A glutamate on a β-strand anchored the starting nanobody's contacts with its target, a halobacterial output domain-containing protein from Haloarcula. All structures and binding effects described here were computed, and none was measured in a laboratory.

Target sequence: MMDNTTEHTGTVQNSETIKTAIKRVIANLEGCPASKLGTLSHCVNITNLNDIVSSNPTPDEKAQSVLFSYCGYEVVVYCDRTIEVTA

Starting nanobody: QVQLVESGGGSVQAGGSLRLSCAASGNTSSLILMGWFRQGPGKEREGVASISRRGGRTYYTDSVKGRFTISQDNAKNTIYLQMNSLKPEDTAMYFCAGATNYFGFSLKPEEFDYWGRGTQVTVSS

In silico complex, binder last:
Amino acid sequence: MMDNTTEHTGTVQNSETIKTAIKRVIANLEGCPASKLGTLSHCVNITNLNDIVSSNPTPDEKAQSVLFSYCGYEVVVYCDRTIEVTA
Amino acid sequence: QVQLVESGGGSVQAGGSLRLSCAASGNTSSLILMGWFRQGPGKEREGVASISRRGGRTYYTDSVKGRFTISQDNAKNTIYLQMNSLKPEDTAMYFCAGATNYFGFSLKPEEFDYWGRGTQVTVSS
Repeated sequence: MMDNTTEHTGTVQNSETIKTAIKRVIANLEGCPASKLGTLSHCVNITNLNDIVSSNPTPDEKAQSVLFSYCGYEVVVYCDRTIEVTA
Repeated sequence: QVQLVESGGGSVQAGGSLRLSCAASGNTSSLILMGWFRQGPGKEREGVASISRRGGRTYYTDSVKGRFTISQDNAKNTIYLQMNSLKPEDTAMYFCAGATNYFGFSLKPEEFDYWGRGTQVTVSS
């Protein structure tokens, strides 16, 4: 399948904010310092991100996510603190 | 602004197939998720299927899994809904919808920013 060929996965680490985690994952993909990335709150509601990763999901909530575009990537953040990124 | 135009609706016998199309125009680069909703007579609008524009991540409501397939052609800014093994309960006005970001569970209509006018699908016994 060539239509979704570049997928990357990260995890929000202990004591790391969701904002820091997203910037870290994208900065690694870009090969640049996180300070060179655009402002995340311009692309997504930070409160929604915090809500998703602060949840303690039940099985019927594990599909809950935030989907947005950032730095040209499609980013998905899941309740289980997983970050998926597609170029 | 984004405009969404559905096509491909019609009447078919139960067990038949239809393919819906939704062409997007305008500021389509802002869309991250597109999907299909439907509204039957006297019912509330419900989500049917969605697809993320870049990642191709799909979602289907339980009642259509295995029968309907959502797909996209991003070069044409178009999504499709292939509907097989149609049943009378699939009779509804089908709406295309688009979102610039998405928060929550399954398809929630309040999370979609743009809507088409709808195309009628009628499935007779």

That glutamate, target Glu74, met the binder's CDR2, while CDR3 paired backbone to backbone with target Ser65 and Leu67. Numbering runs sequentially along each chain, without antibody conventions. Every swap was made in the nanobody, on the best design so far, called the parent sequence.

## Variant 1: positions 54, 102 and 103

This variant combined p.Arg54Lys, p.Tyr102Leu and p.Phe103Tyr. Binder Arg54 had hydrogen-bonded to target Gly72 and Glu74, Tyr102 had paired with the target Leu67 backbone, and Phe103 had rested against target Asn48, Ile52 and Val66.

It ranked better and became the parent sequence. Lys54 added packing against target Thr86 and Ala87, and Leu102 against target Leu67. Tyr103 hydrogen-bonded to the target Asn45 backbone, plausibly through its new hydroxyl. Any of these could have helped.

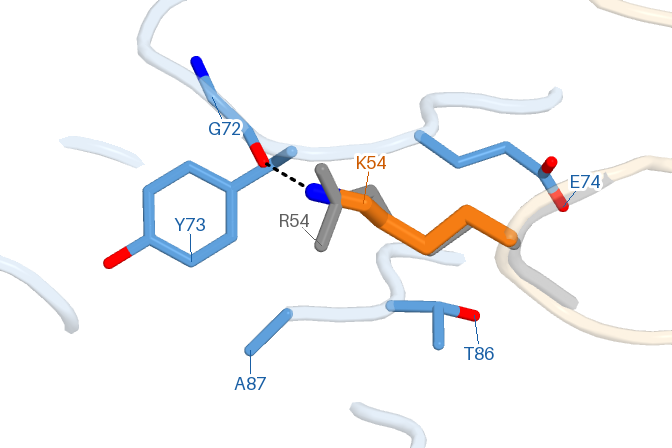
The p.Arg54Lys swap beside target Gly72, Glu74 and Thr86, with the old side chain gray, the new one orange and target residues blue. The close-ups each come from a single predicted structure, whose polar contacts are dashed; only those that persist from model to model count as bonds in the text.

## Variant 2: positions 32 and 101

Binder Ile32 lay against target Leu67, Phe68 and Ser69, and Asn101 grazed that area, before p.Ile32Ala and p.Asn101Leu. Computed binding fell sharply, and no reliable pose emerged. Alanine may have been too small to cover the strand, though neither swap was isolated.

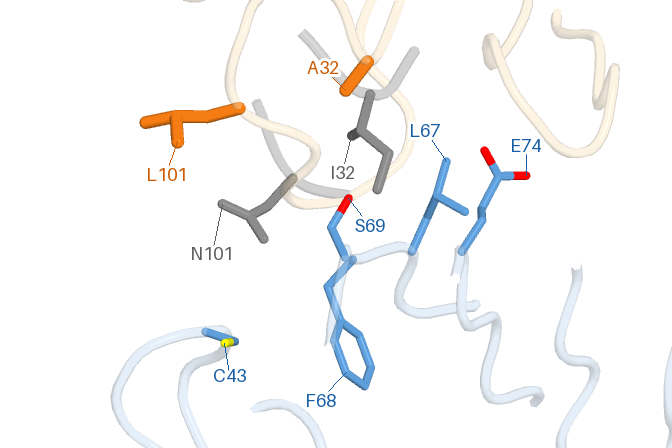
Swaps p.Ile32Ala and p.Asn101Leu near target Leu67, Phe68 and Ser69.

## Variant 3: position 32

Alone, p.Ile32Tyr replaced the same strand-covering isoleucine. The variant ranked worse. The nanobody docked differently, with Tyr32 against target Cys32, Pro33 and Lys36, suggesting that the ring fitted poorly at the original spot.

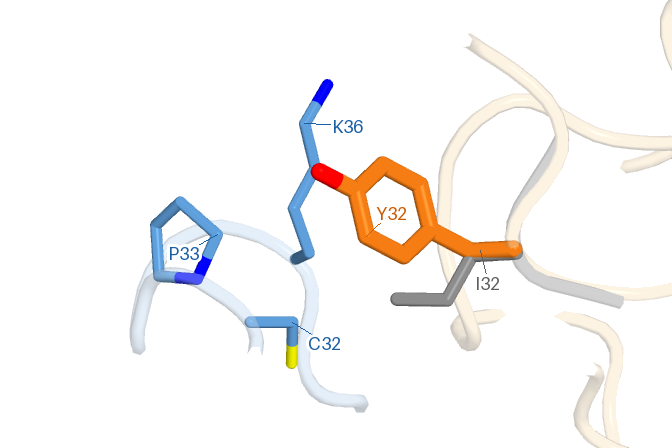
The p.Ile32Tyr swap near target Cys32, Pro33 and Lys36, with the old binder overlaid on the new pose.

## Variant 4: positions 52, 103 and 105

Next came p.Ser52Leu, p.Tyr103Leu and p.Phe105Ile. The serine had hydrogen-bonded to target Glu74 and the tyrosine to target Asn45, while the phenylalanine touched target Ala63 and Gln64. By the model, this variant was far less likely to bind. It could not be placed with confidence, perhaps because leucine side chains cannot supply those hydrogen bonds.

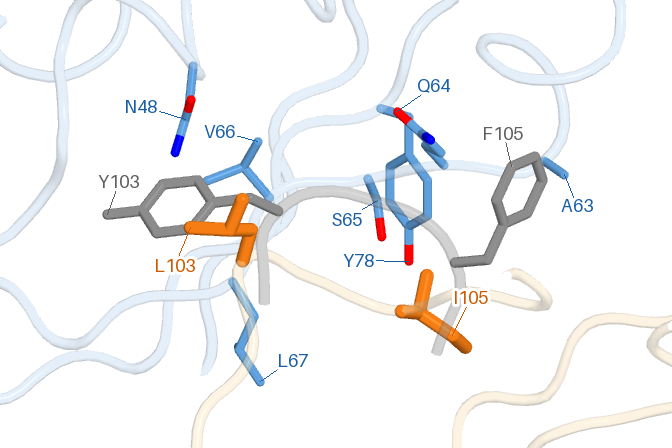
Swaps p.Tyr103Leu and p.Phe105Ile near target Asn48, Ala63 and Val66.

## Variant 5: positions 33, 102 and 105

Swaps p.Leu33Phe and p.Leu102Asp replaced leucines touching target Leu67, and p.Phe105Ile replaced the ring on target Ala63 and Gln64. The result ranked far worse, with no dependable pose. Setting a charged aspartate against a nonpolar leucine was one plausible cost.

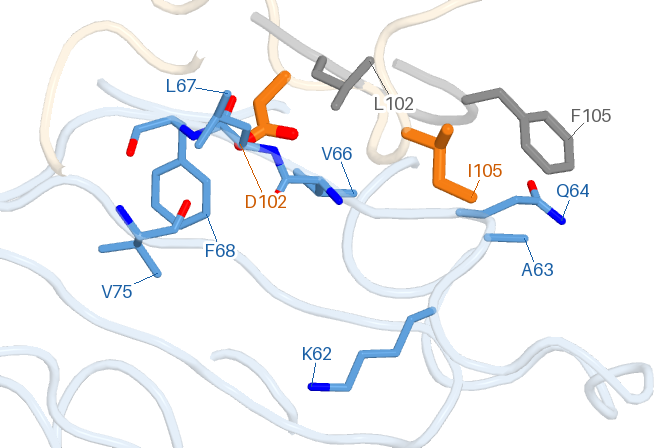
Swaps p.Leu102Asp and p.Phe105Ile near target Ala63 and Leu67, overlaid on the parent's pose.

## Variant 6: positions 33 and 103

Here p.Leu33Phe, at the contact with target Leu67, accompanied p.Tyr103Lys, whose old ring lay against target Val44, Asn45, Asn48 and Val66. Much weaker binding was predicted, and the placement was uncertain. Crowding at binder position 33 or loss of the tyrosine ring could have been responsible.

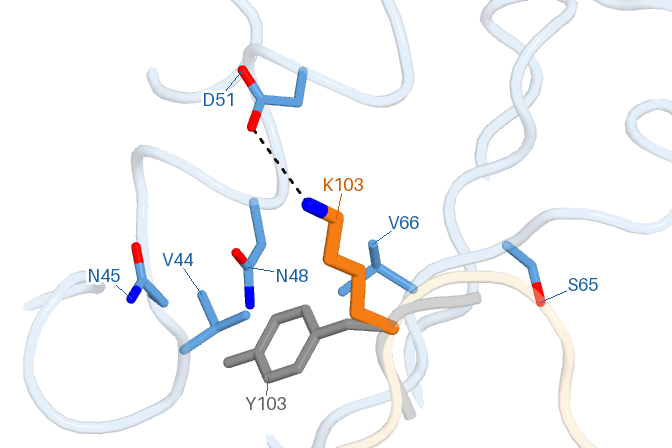
The p.Tyr103Lys swap near target Val44, Asn48 and Val66.

## Variant 7: position 54

The reversion p.Lys54Arg replaced a lysine contacting target Gly72, Glu74, Thr86 and Ala87. Computed binding went down, and no trustworthy pose remained. Lysine's slimmer tip may have fitted better near target Thr86, although arginine had docked in the starting design.

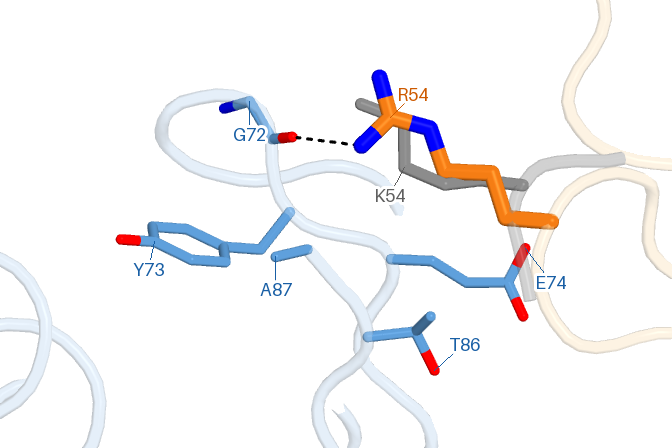
The p.Lys54Arg swap beside target Glu74, Thr86 and Ala87.

## Variant 8: position 59

With p.Tyr59His, a CDR2 residue that only brushed target Tyr78 became smaller. The variant was predicted to bind more tightly and became the parent sequence. His59 made no lasting target contact, and binder Lys54 lost its packing against target Ala87, so the contacts did not explain the gain.

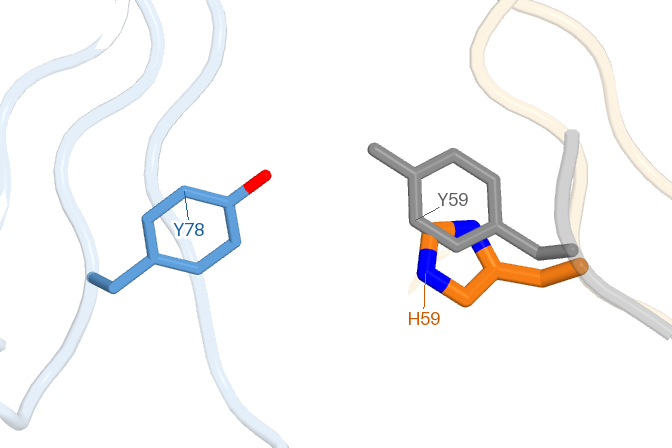
The p.Tyr59His swap near target Tyr78.

## Variant 9: positions 53, 57 and 105

This variant carried p.Arg53His, p.Arg57Tyr and p.Phe105Leu. Binder Arg53 had skimmed target Glu74, Arg57 had formed salt bridges with target Glu7, Glu74 and Glu84, and Phe105 had touched target Ala63. It ranked far worse and lacked a convincing pose. Removing positive charge from beside the acidic cluster probably contributed.

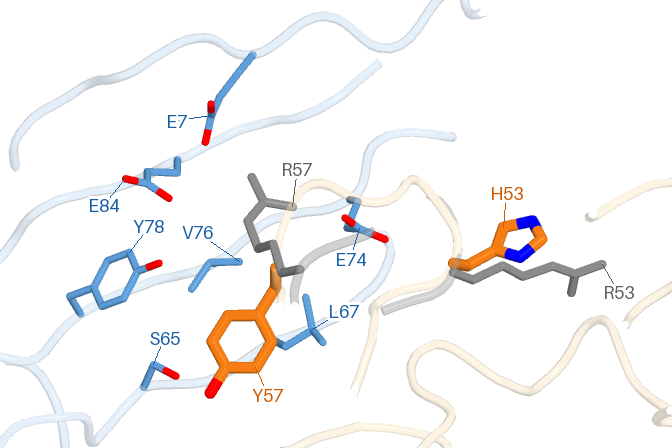
Swaps p.Arg57Tyr and p.Arg53His near target Glu7, Glu74 and Glu84.

## Variant 10: positions 55 and 57

Swaps p.Gly55Pro and p.Arg57Lys altered a glycine whose backbone bonded to target Glu74 and the salt-bridging arginine. Predicted binding dropped steeply, leaving the pose unresolved. Proline lacks a backbone NH, and lysine keeps the charge without arginine's broad hydrogen-bonding tip, so either could have hurt.

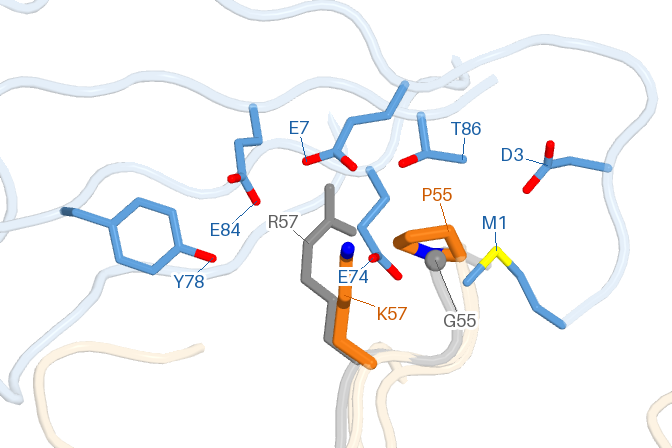
Swaps p.Arg57Lys and p.Gly55Pro near target Glu7, Glu74 and Glu84, overlaid on the parent's pose.

## Variant 11: position 103

On its own, p.Tyr103Val shortened the side chain spanning target Val44, Asn45, Asn48 and Val66. The model judged binding less likely. Val103 reached only target Asn48, and binder Leu102 lost its packing against target Leu67. This patch apparently rewarded tyrosine's reach and hydrogen bond.

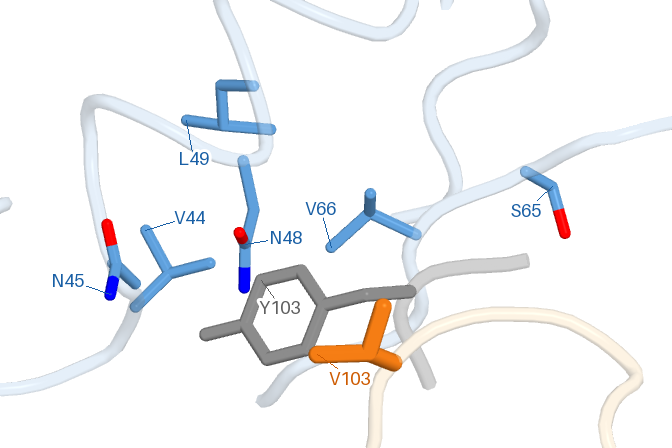
The p.Tyr103Val swap near target Asn45, Asn48 and Val66.

## Variant 12: positions 52, 55 and 103

Swaps p.Ser52Gln and p.Gly55Val enlarged hydrogen-bonding partners of target Glu74, while p.Tyr103Glu replaced the ring against target Val44 and Val66. The combination ranked far worse, without a credible pose. Crowding in CDR2 and a charge beside the valines were both possible causes.

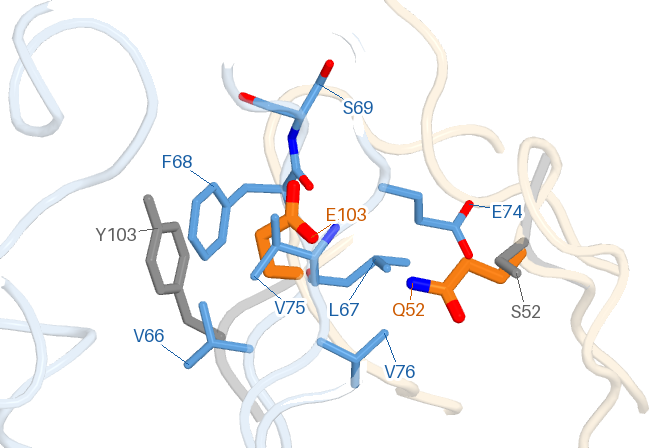
Swaps p.Tyr103Glu and p.Ser52Gln near target Val66 and Glu74, overlaid on the parent's pose.

## Variant 13: positions 101 and 105

Before p.Asn101Val and p.Phe105His, the asparagine had lightly touched target Cys43, Leu67 and Phe68, and the phenylalanine had leaned on target Ala63. Computed binding rose sharply, making this the parent sequence.

His105 hydrogen-bonded to target Asp60 and packed against it, Ala63 and Gln64, while Val101 made only glancing contact. Binder Arg53 also gained a backbone hydrogen bond to target Glu74. A ring able to donate a hydrogen bond likely suited the aspartate, but the swaps were not tested separately.

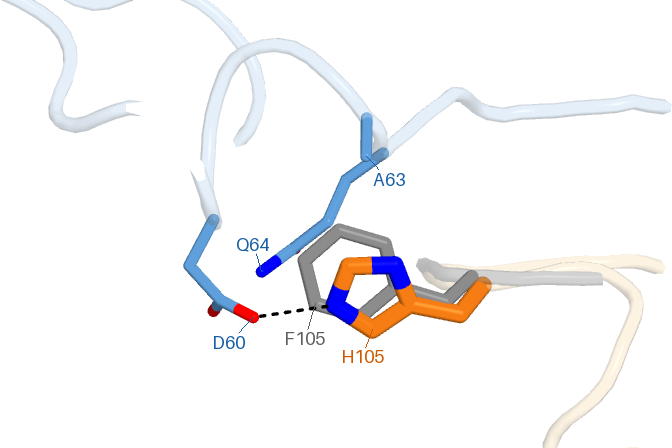
The p.Phe105His swap beside target Asp60, Ala63 and Gln64.

## Variant 14: positions 33 and 102

Swaps p.Leu33Ala and p.Leu102Val trimmed the leucines resting on target Leu67. The variant was predicted to bind far more weakly. Val102 kept its contacts, but Ala33 scarcely reached target Leu67, and binder His105 lost target Asp60 and Ala63. Thinner packing may have let CDR3 shift.

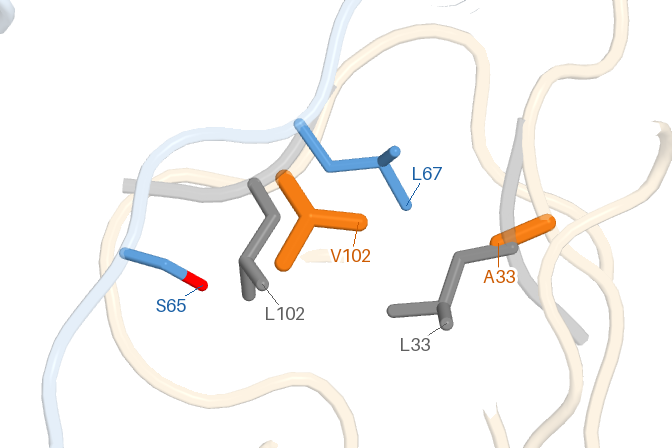
Swaps p.Leu102Val and p.Leu33Ala near target Ser65 and Leu67.

## Variant 15: positions 52, 54 and 102

Here p.Ser52Thr and p.Lys54Ser changed partners of target Glu74, and p.Leu102Val changed a partner of target Leu67. The ranking was far worse. Thr52 packed against target Leu67 instead of bonding to Glu74, and Ser54 lacked the bond to target Gly72, which probably loosened CDR2. Binder His105 again lost target Asp60, hinting at a role for the shared Val102.

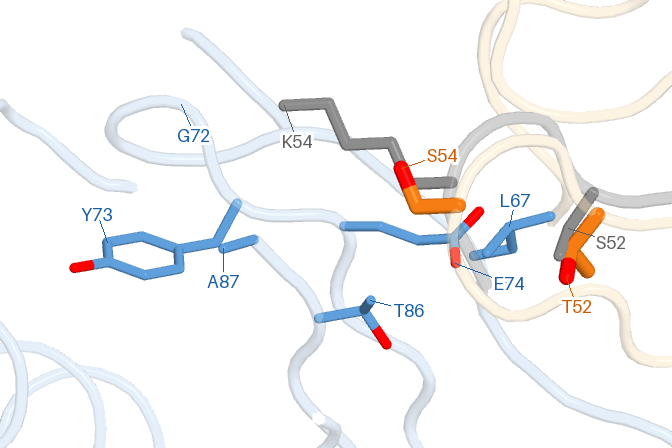
Swaps p.Lys54Ser and p.Ser52Thr near target Leu67, Gly72 and Glu74.

## Variant 16: positions 101 and 102

The pair p.Val101Glu and p.Leu102Phe replaced a valine grazing target Leu67 and Phe68 and the leucine paired with target Leu67. Binding became much less likely by the model, which found no firm placement. Charge or extra bulk may have suited this nonpolar stretch poorly, though the starting design had accommodated Tyr102.

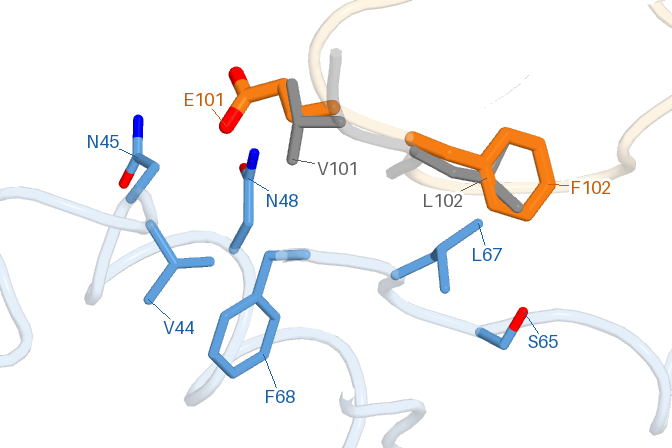
Swaps p.Leu102Phe and p.Val101Glu near target Leu67 and Phe68.

## Variant 17: positions 52 and 104

Binder Ser52 bonded to target Glu74, and Gly104 to the target Ser65 backbone, before p.Ser52His and p.Gly104Gln. Computed binding went far down. In a different pose, His52 bonded to target Glu30 and Gln104 to target Cys71 and Gly72. The original arrangement probably lacked room for one or both larger residues.

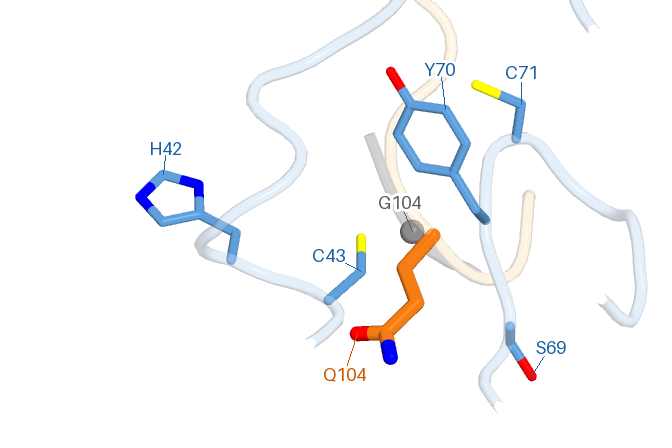
The p.Gly104Gln swap near target Cys43, Ser69 and Cys71, with the old binder overlaid on the new pose.

## Variant 18: positions 32, 55 and 103

Swaps p.Ile32Val, p.Gly55Lys and p.Tyr103His changed residues whose contacts included target Phe68, Glu74 and Asn45, respectively. The variant ranked far worse. The nanobody moved, putting Val32 on target Lys36, Lys55 on target Leu29 and Glu30, and His103 by target Cys71. Disturbing every CDR at once may have undone the original fit.

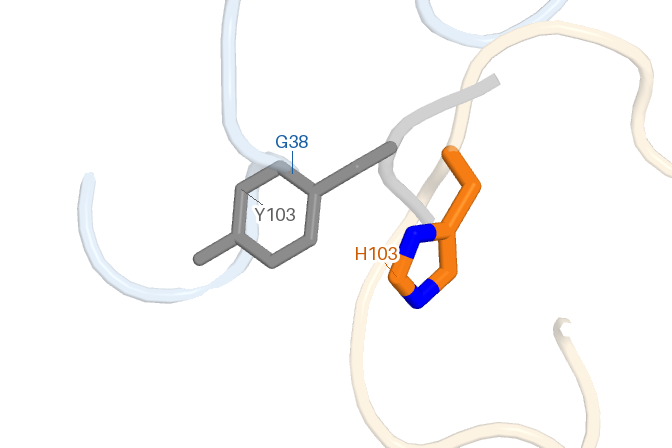
The p.Tyr103His swap near target Gly38, with the old binder overlaid on the new pose.

## The resulting design

Variant 13 was the best overall, ranking far better than the start with a confidently predicted interface. It carried p.Arg54Lys, p.Tyr59His, p.Asn101Val, p.Tyr102Leu, p.Phe103Tyr and p.Phe105His.

Final sequence: QVQLVESGGGSVQAGGSLRLSCAASGNTSSLILMGWFRQGPGKEREGVASISRKGGRTHYTDSVKGRFTISQDNAKNTIYLQMNSLKPEDTAMYFCAGATVLYGHSLKPEEFDYWGRGTQVTVSS

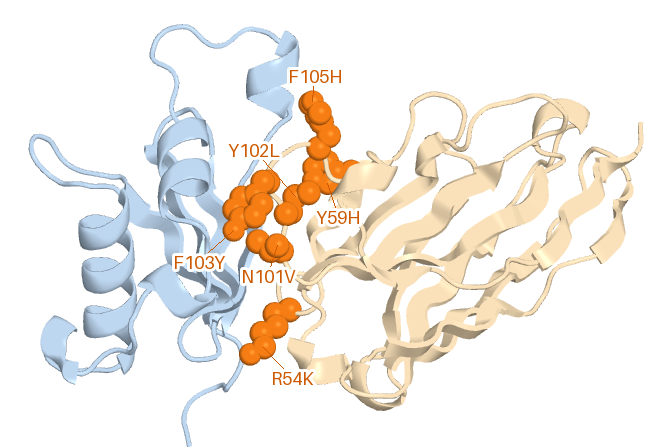
The final complex, with the target pale blue, the binder pale orange and side chains differing from the start as orange spheres.

Around target Glu74, the predictions favored a polar, positively charged CDR2: small Ser52 and Gly55, lysine over arginine at 54, and Arg57 bridging the target's glutamates. Over target Leu67, they favored medium-sized aliphatic side chains at binder Ile32, Leu33 and Leu102, with the Leu102 and Gly104 backbones pairing along the target strand.

Polar rings completed the modelled interface, with binder Tyr103 reaching the target Asn45 backbone and binder His105 reaching target Asp60. Binder His59 and Val101 were retained without a clear contact role.

Many of these preferences came from combined swaps and so remained inferences. Overall, the predictions argued against enlarging binder positions 52, 55 or 104, replacing Arg57 or Tyr103, and shrinking, enlarging or charging the side chains that covered target Leu67.